# Reshaping a nanobody against a Streptomyces ANTAR domain

The surface this nanobody covers is mostly helical, with a short loop alongside, and mixes hydrophobic side chains with charged ones. It belongs to an ANTAR domain-containing protein from Streptomyces.

Target sequence: MRAENAWLRRALAGRPVIDQARGILMATAECTAEQAWYILRQTSQHANRKVREVAGEVVADATGTVPPGPVRTHLREAVRRHRAARREAS

Starting nanobody: QVQLQESGGGLVQTGGSLRLSCKASGRTSTLTAMAWSRQAPGKQREFVASIALLFEKPYYSGSVKGRFTVSRDNAKETVYLQMNDLKPEDSAVYYCAAGRVPLGSTDLERYAYWGRGTQVTVSS

The predicted pose of the binder on its target:
Amino acid sequence: MRAENAWLRRALAGRPVIDQARGILMATAECTAEQAWYILRQTSQHANRKVREVAGEVVADATGTVPPGPVRTHLREAVRRHRAARREAS
Amino acid sequence: QVQLQESGGGLVQTGGSLRLSCKASGRTSTLTAMAWSRQAPGKQREFVASIALLFEKPYYSGSVKGRFTVSRDNAKETVYLQMNDLKPEDSAVYYCAAGRVPLGSTDLERYAYWGRGTQVTVSS
Repeated sequence: MRAENAWLRRALAGRPVIDQARGILMATAECTAEQAWYILRQTSQHANRKVREVAGEVVADATGTVPPGPVRTHLREAVRRHRAARREAS
Repeated sequence: QVQLQESGGGLVQTGGSLRLSCKASGRTSTLTAMAWSRQAPGKQREFVASIALLFEKPYYSGSVKGRFTVSRDNAKETVYLQMNDLKPEDSAVYYCAAGRVPLGSTDLERYAYWGRGTQVTVSS
């Protein structure tokens, strides 16, 4: 098909894993989808890793199928900061 | 290999409190969850509580929800079970377990590593 359809397919290629990771974070850290995205982005920046890679490690950890990846420390800290902020707002 | 060591069991009066600890050592970076189970004489082993290690998300059986709290100390590779408002039916050997387990699963067969247990006895 045309190149316009190809760019759309590429733009969507990573969304399943990122969407899965956001859903997991929303359920486990009681955050909105926007806050889940912020957690993933901050972890990506601090760990110097692509967001898709961070998302993949969130999903792997949640499914129990592979060991937690090298971004574990930054992700844990981001989730903890969110939980702390949430407790103060309640 | 992962080794688990429970501590903190003992004798306590009804209504009392006790805190159990489980220290994990060895290749702990491969774990996604740790859990507590218990087995009373003549009964089947039952799920009590678990915690997802990365997310620090706790899960509880209905019989202990509201009375027990599971938590984690990241620096020490240790998981705790705070048991409040203890009842005689809580008397059991409490076992720590660990493994690579899906979020929220209460299936004890998914836990590959087990401690030797610590006795909790609740008297009237």

Residues are numbered sequentially along each chain, not by an antibody scheme. All structures and binding effects here are predicted by computation, and none is measured. Each trial alters the reference, the best design so far, which is initially the starting nanobody. Every change is in the binder.

## Trial 1: E56L

What does E56L in CDR2 do to binding?

Prediction: Affinity is about the same. Binder E56 forms a salt bridge with target R80, whereas leucine lies against target R83. Either the new contact compensates or the bridge contributes little. The reference stays.

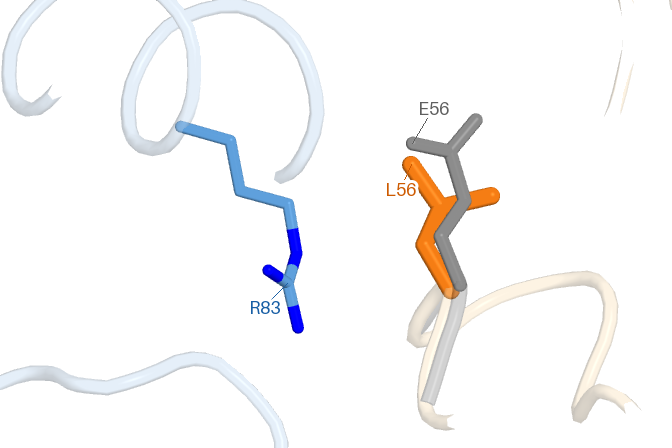
E56L beside target R83, with the old side chain gray, the new one orange and target residues blue. The close-ups each come from a single predicted structure, whose polar contacts are dashed; some don't hold up in repeat predictions, and the text doesn't count them.

## Trial 2: T32S/F55P/L103V

How does T32S/F55P/L103V, one change per CDR, fare?

Prediction: Affinity is much lower, and the variant has no reliable pose. In the reference, binder T32 meets target D61, binder F55 covers target I24, L25, T28, V58 and A62, and binder L103 rests on target T28 and A62. Shrinking both hydrophobic side chains may hollow out the interface, but no single change can be blamed.

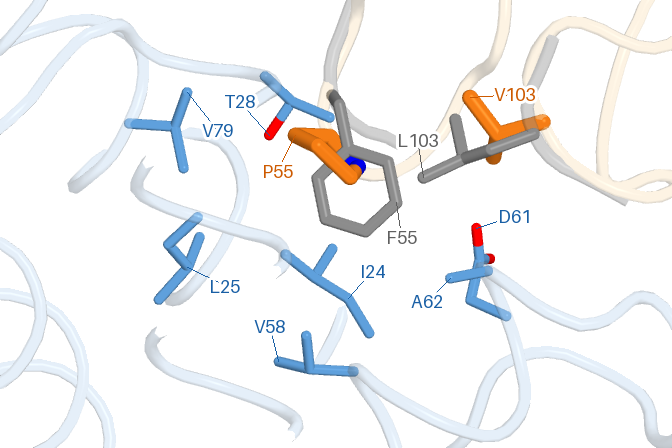
F55P and L103V near target I24, L25, T28 and A62.

## Trial 3: F55V

What follows from F55V alone in CDR2?

Prediction: Affinity falls sharply, with no dependable placement of the binder. Besides covering the hydrophobic patch, binder F55 hydrogen-bonds through its backbone to target R83. Valine is also nonpolar, but is probably too short, or branches too near the backbone, to replace it.

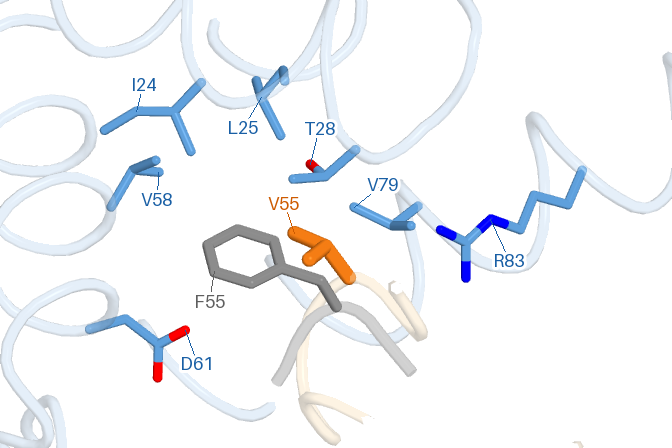
F55V near target I24, L25, T28 and V58.

## Trial 4: T32I/Y59L/L103W

What is the effect of T32I/Y59L/L103W, spanning all three CDRs?

Prediction: Affinity is lower. Binder I32 keeps target D61 and adds G64, while L59 loses the tyrosine's faint contact with target T28. Binder W103 retains target T28 and a backbone-to-backbone hydrogen bond with A62, but trades close packing against A62 for W7. The extra bulk may fit poorly, though no change is isolated.

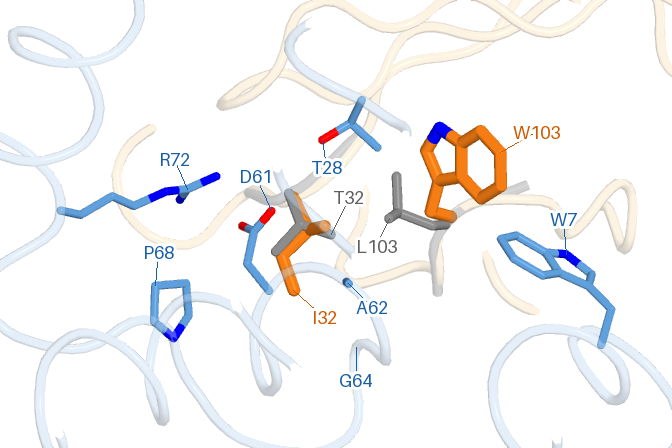
L103W and T32I near target W7, T28, D61 and A62.

## Trial 5: S29D/F55L/E56D

How does S29D/F55L/E56D, in CDR1 and CDR2, compare?

Prediction: Affinity is higher, making this the new reference. Binder L55 keeps target T28 and exchanges the ring's other partners for A29, R76 and V79. Binder D56 gives up the bridge to target R80, and D29 only grazes target P68. Meanwhile, binder L54 gains a backbone hydrogen bond to target R76, and binder K57 a salt bridge with target E30. CDR2 seems better seated, but the credit belongs to the set.

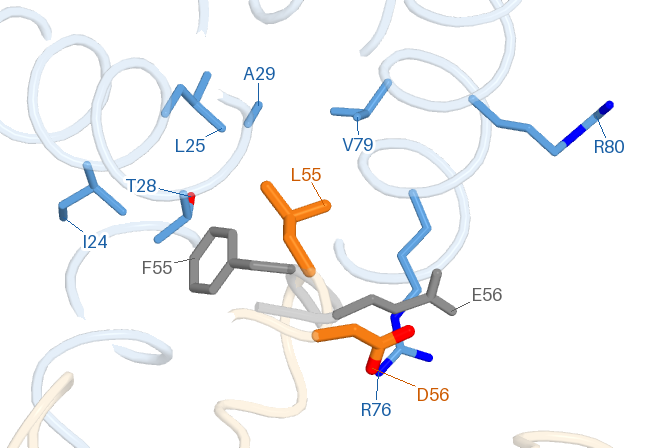
F55L and E56D near target T28, A29, R76, V79 and R80.

## Trial 6: D29N/T32I/L53F

What comes of D29N/T32I/L53F in the same two loops?

Prediction: The variant has far lower affinity. Binder N29 still skims target P68 and F53 keeps the backbone bond to target R76, but I32 loses target D61. Binder L31 loses its backbone bond to target R72, and binder R100 leaves target G64 and P67. The binder's framework R72 also nears the target's R72, like charge against like. Together these plausibly outweigh a new salt bridge from binder D56 to target R76.

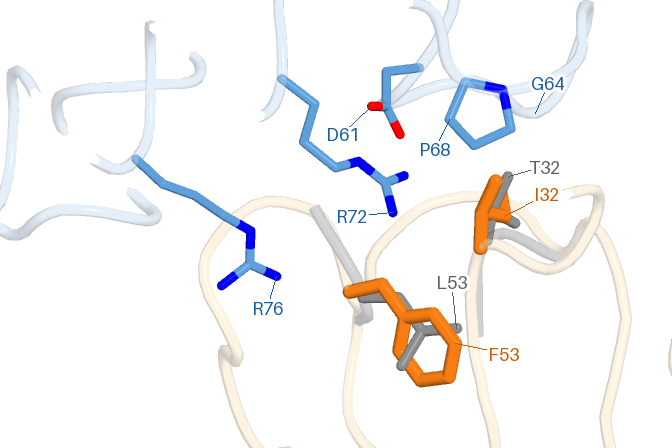
T32I and L53F near target D61, P68, R72 and R76.

## Trial 7: T30L/L54W/K57Y

Where does T30L/L54W/K57Y, in CDR1 and CDR2, leave binding?

Prediction: Affinity drops steeply, and the binder's position becomes uncertain. In the reference, binder T30 brushes target P67 and P68, binder L54 sits against target D61 and L75, and binder K57 pairs with target E30. Tryptophan may crowd the leucine's site and tyrosine cannot form the salt bridge, but these effects are not separable.

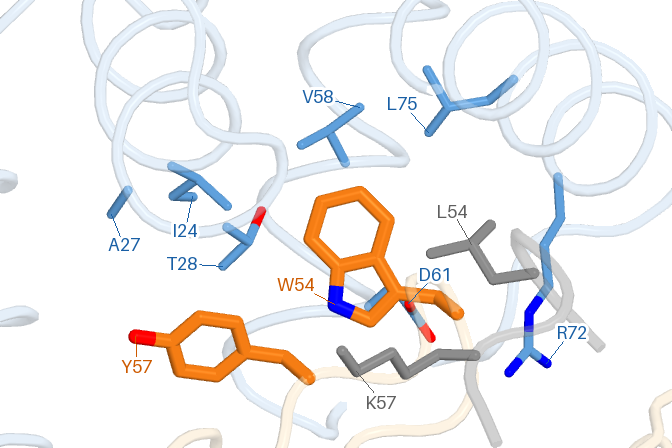
L54W and K57Y near target T28, D61, R72 and L75.

## Trial 8: T30S

What happens when T30S removes a methyl group from CDR1?

Prediction: Affinity is lower. Binder T30 lightly touches target P67 and P68, serine reaches only P68, and binder L55 gains target L75. These small differences do not clearly explain the loss.

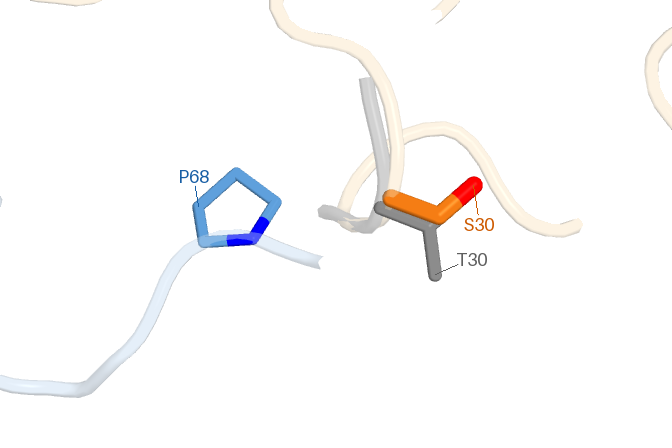
T30S beside target P68.

## Trial 9: T32S

How does the same substitution fare two residues along, as T32S?

Prediction: Affinity rises, and the variant becomes the reference. The pose shifts as binder residue 32 moves from target D61 and P68 to G64. Binder L54 gains target P67 and R72, while binder L55 releases target T28 and A29, and binder L31 loses its bond to target R72. The smaller serine probably lets the binder settle more snugly against the target loop.

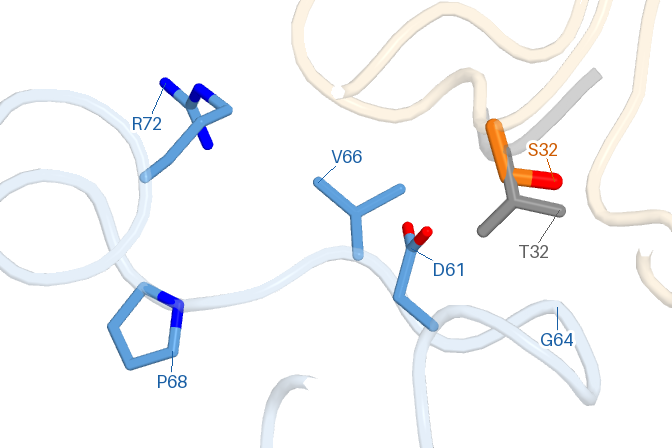
T32S near target D61, G64, V66 and P68.

## Trial 10: P102F

What does P102F in CDR3 do?

Prediction: Affinity is much lower. Binder P102 rests on target T63, and phenylalanine adds N5, L8 and R9. However, binder S32 leaves target G64 and binder L54 leaves target P67 and R72, as older contacts of binder L31 and L55 return. Proline's rigid ring may hold CDR3 in a shape that matters more than added surface.

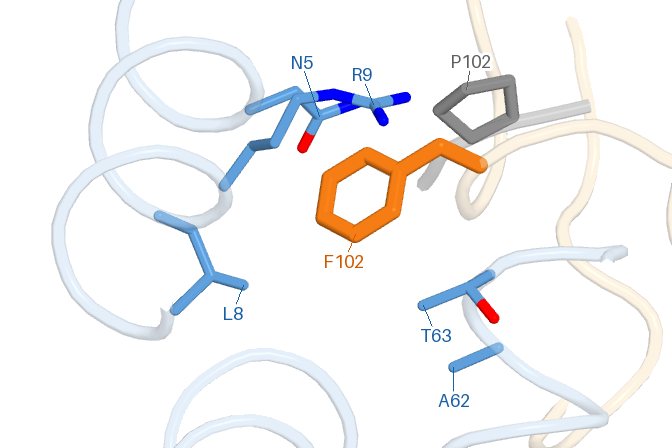
P102F near target N5, L8, R9 and T63.

## Trial 11: K57F

How does binding respond to K57F in CDR2?

Prediction: Affinity goes down. Both side chains lie against target T28, and binder D56 gains a salt bridge with target R76, so the contacts leave the loss unexplained. Lysine's flexibility or charge may suit this spot better.

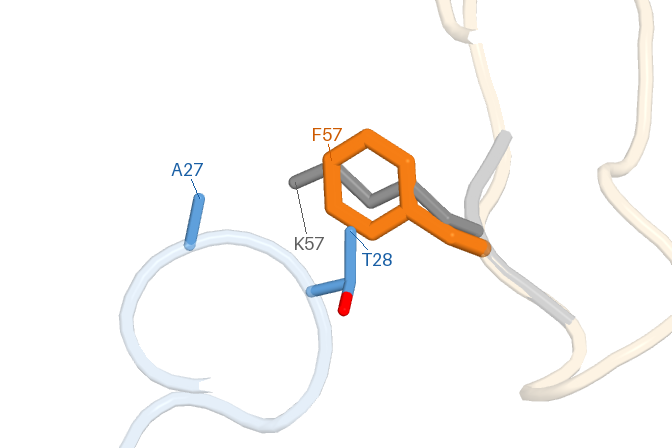
K57F near target A27 and T28.

## Trial 12: L55D

What results from L55D in the same loop?

Prediction: Far lower affinity comes with an unresolved pose. Binder L55 nestles against target R76 and V79, its backbone bonded to R83. Despite those arginines, the site appears to need a long nonpolar side chain, and aspartate is short and costly to strip of water.

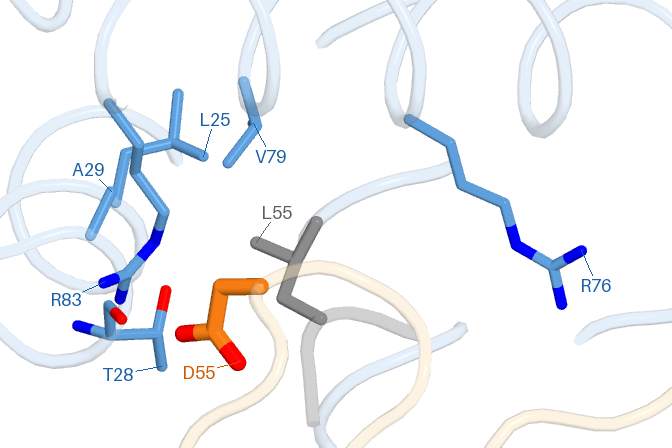
L55D near target T28, R76, V79 and R83.

## Trial 13: P102V

How does P102V compare with the reference?

Prediction: Affinity is again much lower. Binder V102 trades target T63 for N5, the pose shifts, and binder S32 and L54 lose the same contacts as with P102F. Since valine is close to proline in size, backbone constraint is a likelier explanation than bulk.

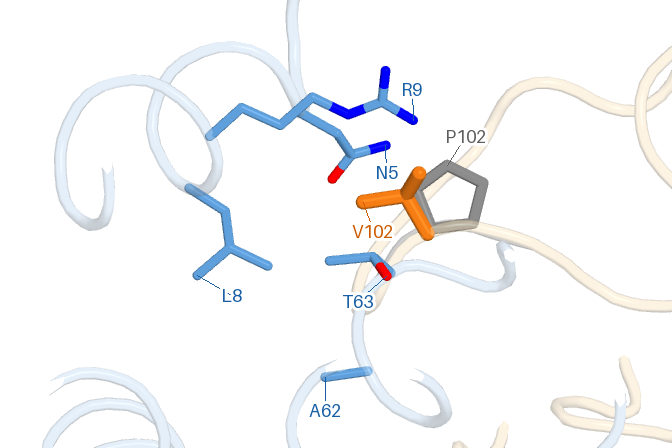
P102V near target N5, L8 and T63.

## Trial 14: D29S/L31P/V101I

What is the effect of D29S/L31P/V101I, in CDR1 and CDR3?

Prediction: Affinity declines sharply. All three positions touch the target only lightly in the reference. Binder S29 loses steady contact, P31 gains a backbone bond to target R72, and I101 grazes target A62 and G64. The pose moves, parting binder S32 from target G64 and binder L54 from target P67 and R72. Altered loop shape may be responsible.

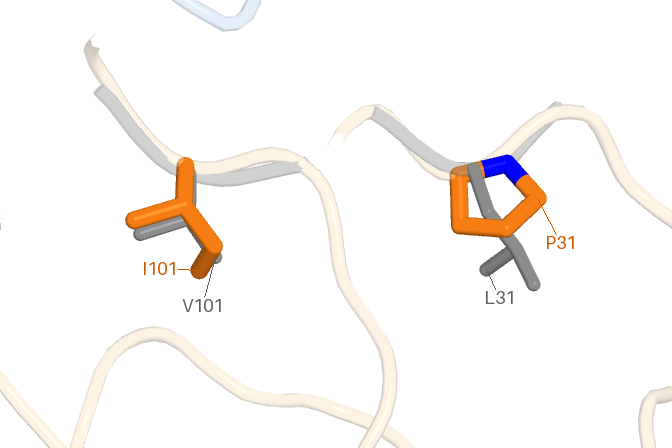
V101I and L31P, with no target residue close enough to draw.

## Trial 15: L103E

What follows from L103E in CDR3?

Prediction: Affinity is far lower, and no trustworthy pose emerges. Binder L103 fits against target T28 and A62 and shares a backbone hydrogen bond with A62. Glutamate would put a charge on this largely nonpolar spot, probably unseating the loop.

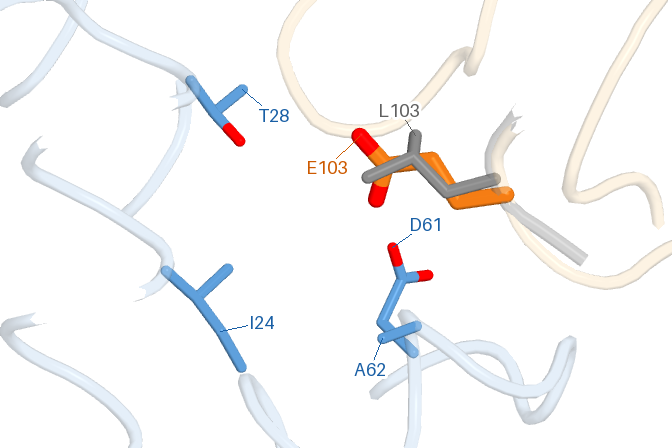
L103E near target I24, T28, D61 and A62.

## Trial 16: L31Y/R100T/P102Q

How does L31Y/R100T/P102Q, in CDR1 and CDR3, fare?

Prediction: Affinity suffers a large drop. Binder Y31 gains a backbone bond to target R72, T100 keeps target G64, and Q102 adds target L8 to T63. Yet the pose shifts, and binder S32, L54 and L103 lose target G64, P67 and T28 respectively. This fits the other replacements of P102, although the accompanying changes may contribute.

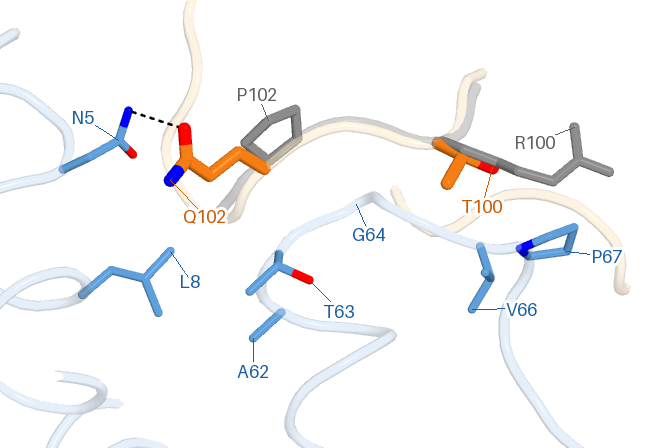
P102Q and R100T near target L8, T63, G64 and P67.

## Trial 17: V101Q

What does V101Q in CDR3 do on its own?

Prediction: Affinity is much lower. Valine and glutamine both merely brush target D61, T63 and G64, with glutamine adding A62. The pose nevertheless shifts, costing binder S32 and L54 the contacts gained in trial 9. Valine may act indirectly by bracing CDR3.

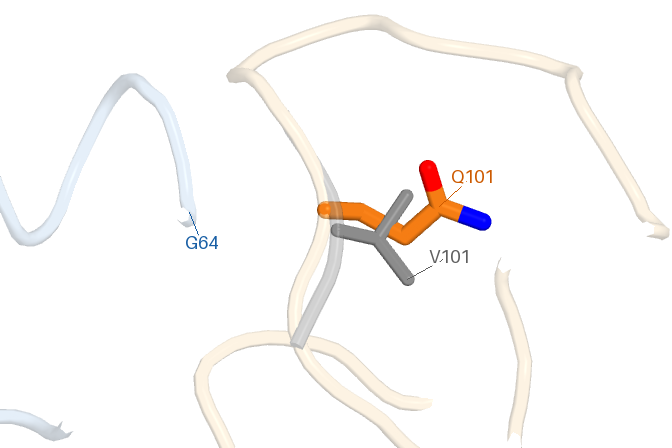
V101Q beside target G64.

## The resulting design

The best design, from trial 9, carries S29D/T32S/F55L/E56D. Its predicted affinity is much higher than the starting nanobody's, and its interface is modelled with confidence.

Final sequence: QVQLQESGGGLVQTGGSLRLSCKASGRTDTLSAMAWSRQAPGKQREFVASIALLLDKPYYSGSVKGRFTVSRDNAKETVYLQMNDLKPEDSAVYYCAAGRVPLGSTDLERYAYWGRGTQVTVSS

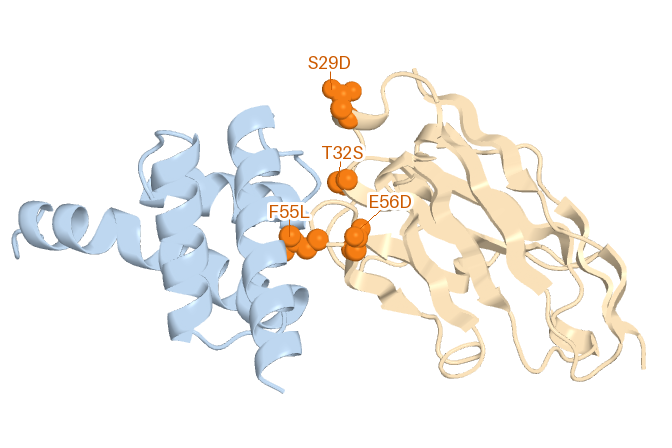
The final complex, with the target pale blue, the binder pale orange and the changed side chains as orange spheres.

## What this target wants from a binder

The predictions favor an interface carried by nonpolar side chains and backbone hydrogen bonds. Binder L54 spans target D61, P67, R72 and L75, and binder L55 meets target R76 and V79. The backbones of binder L53 and L54 bond to target R76, and that of L55 to target R83. Binder L103 covers target T28 and A62 and bonds to the A62 backbone.

Around this core, they favor a small serine at binder position 32, beside target G64, with threonine at 30 and lysine at 57. Valine at 101 and proline at 102 appear to preserve the shape of CDR3, while the salt bridge at 56 seems dispensable.

They argue against acidic side chains at binder positions 55 and 103, valine at 55, and replacing P102. Above all, they discourage adding contacts at the cost of the fit of binder S32 and L54 against the target loop.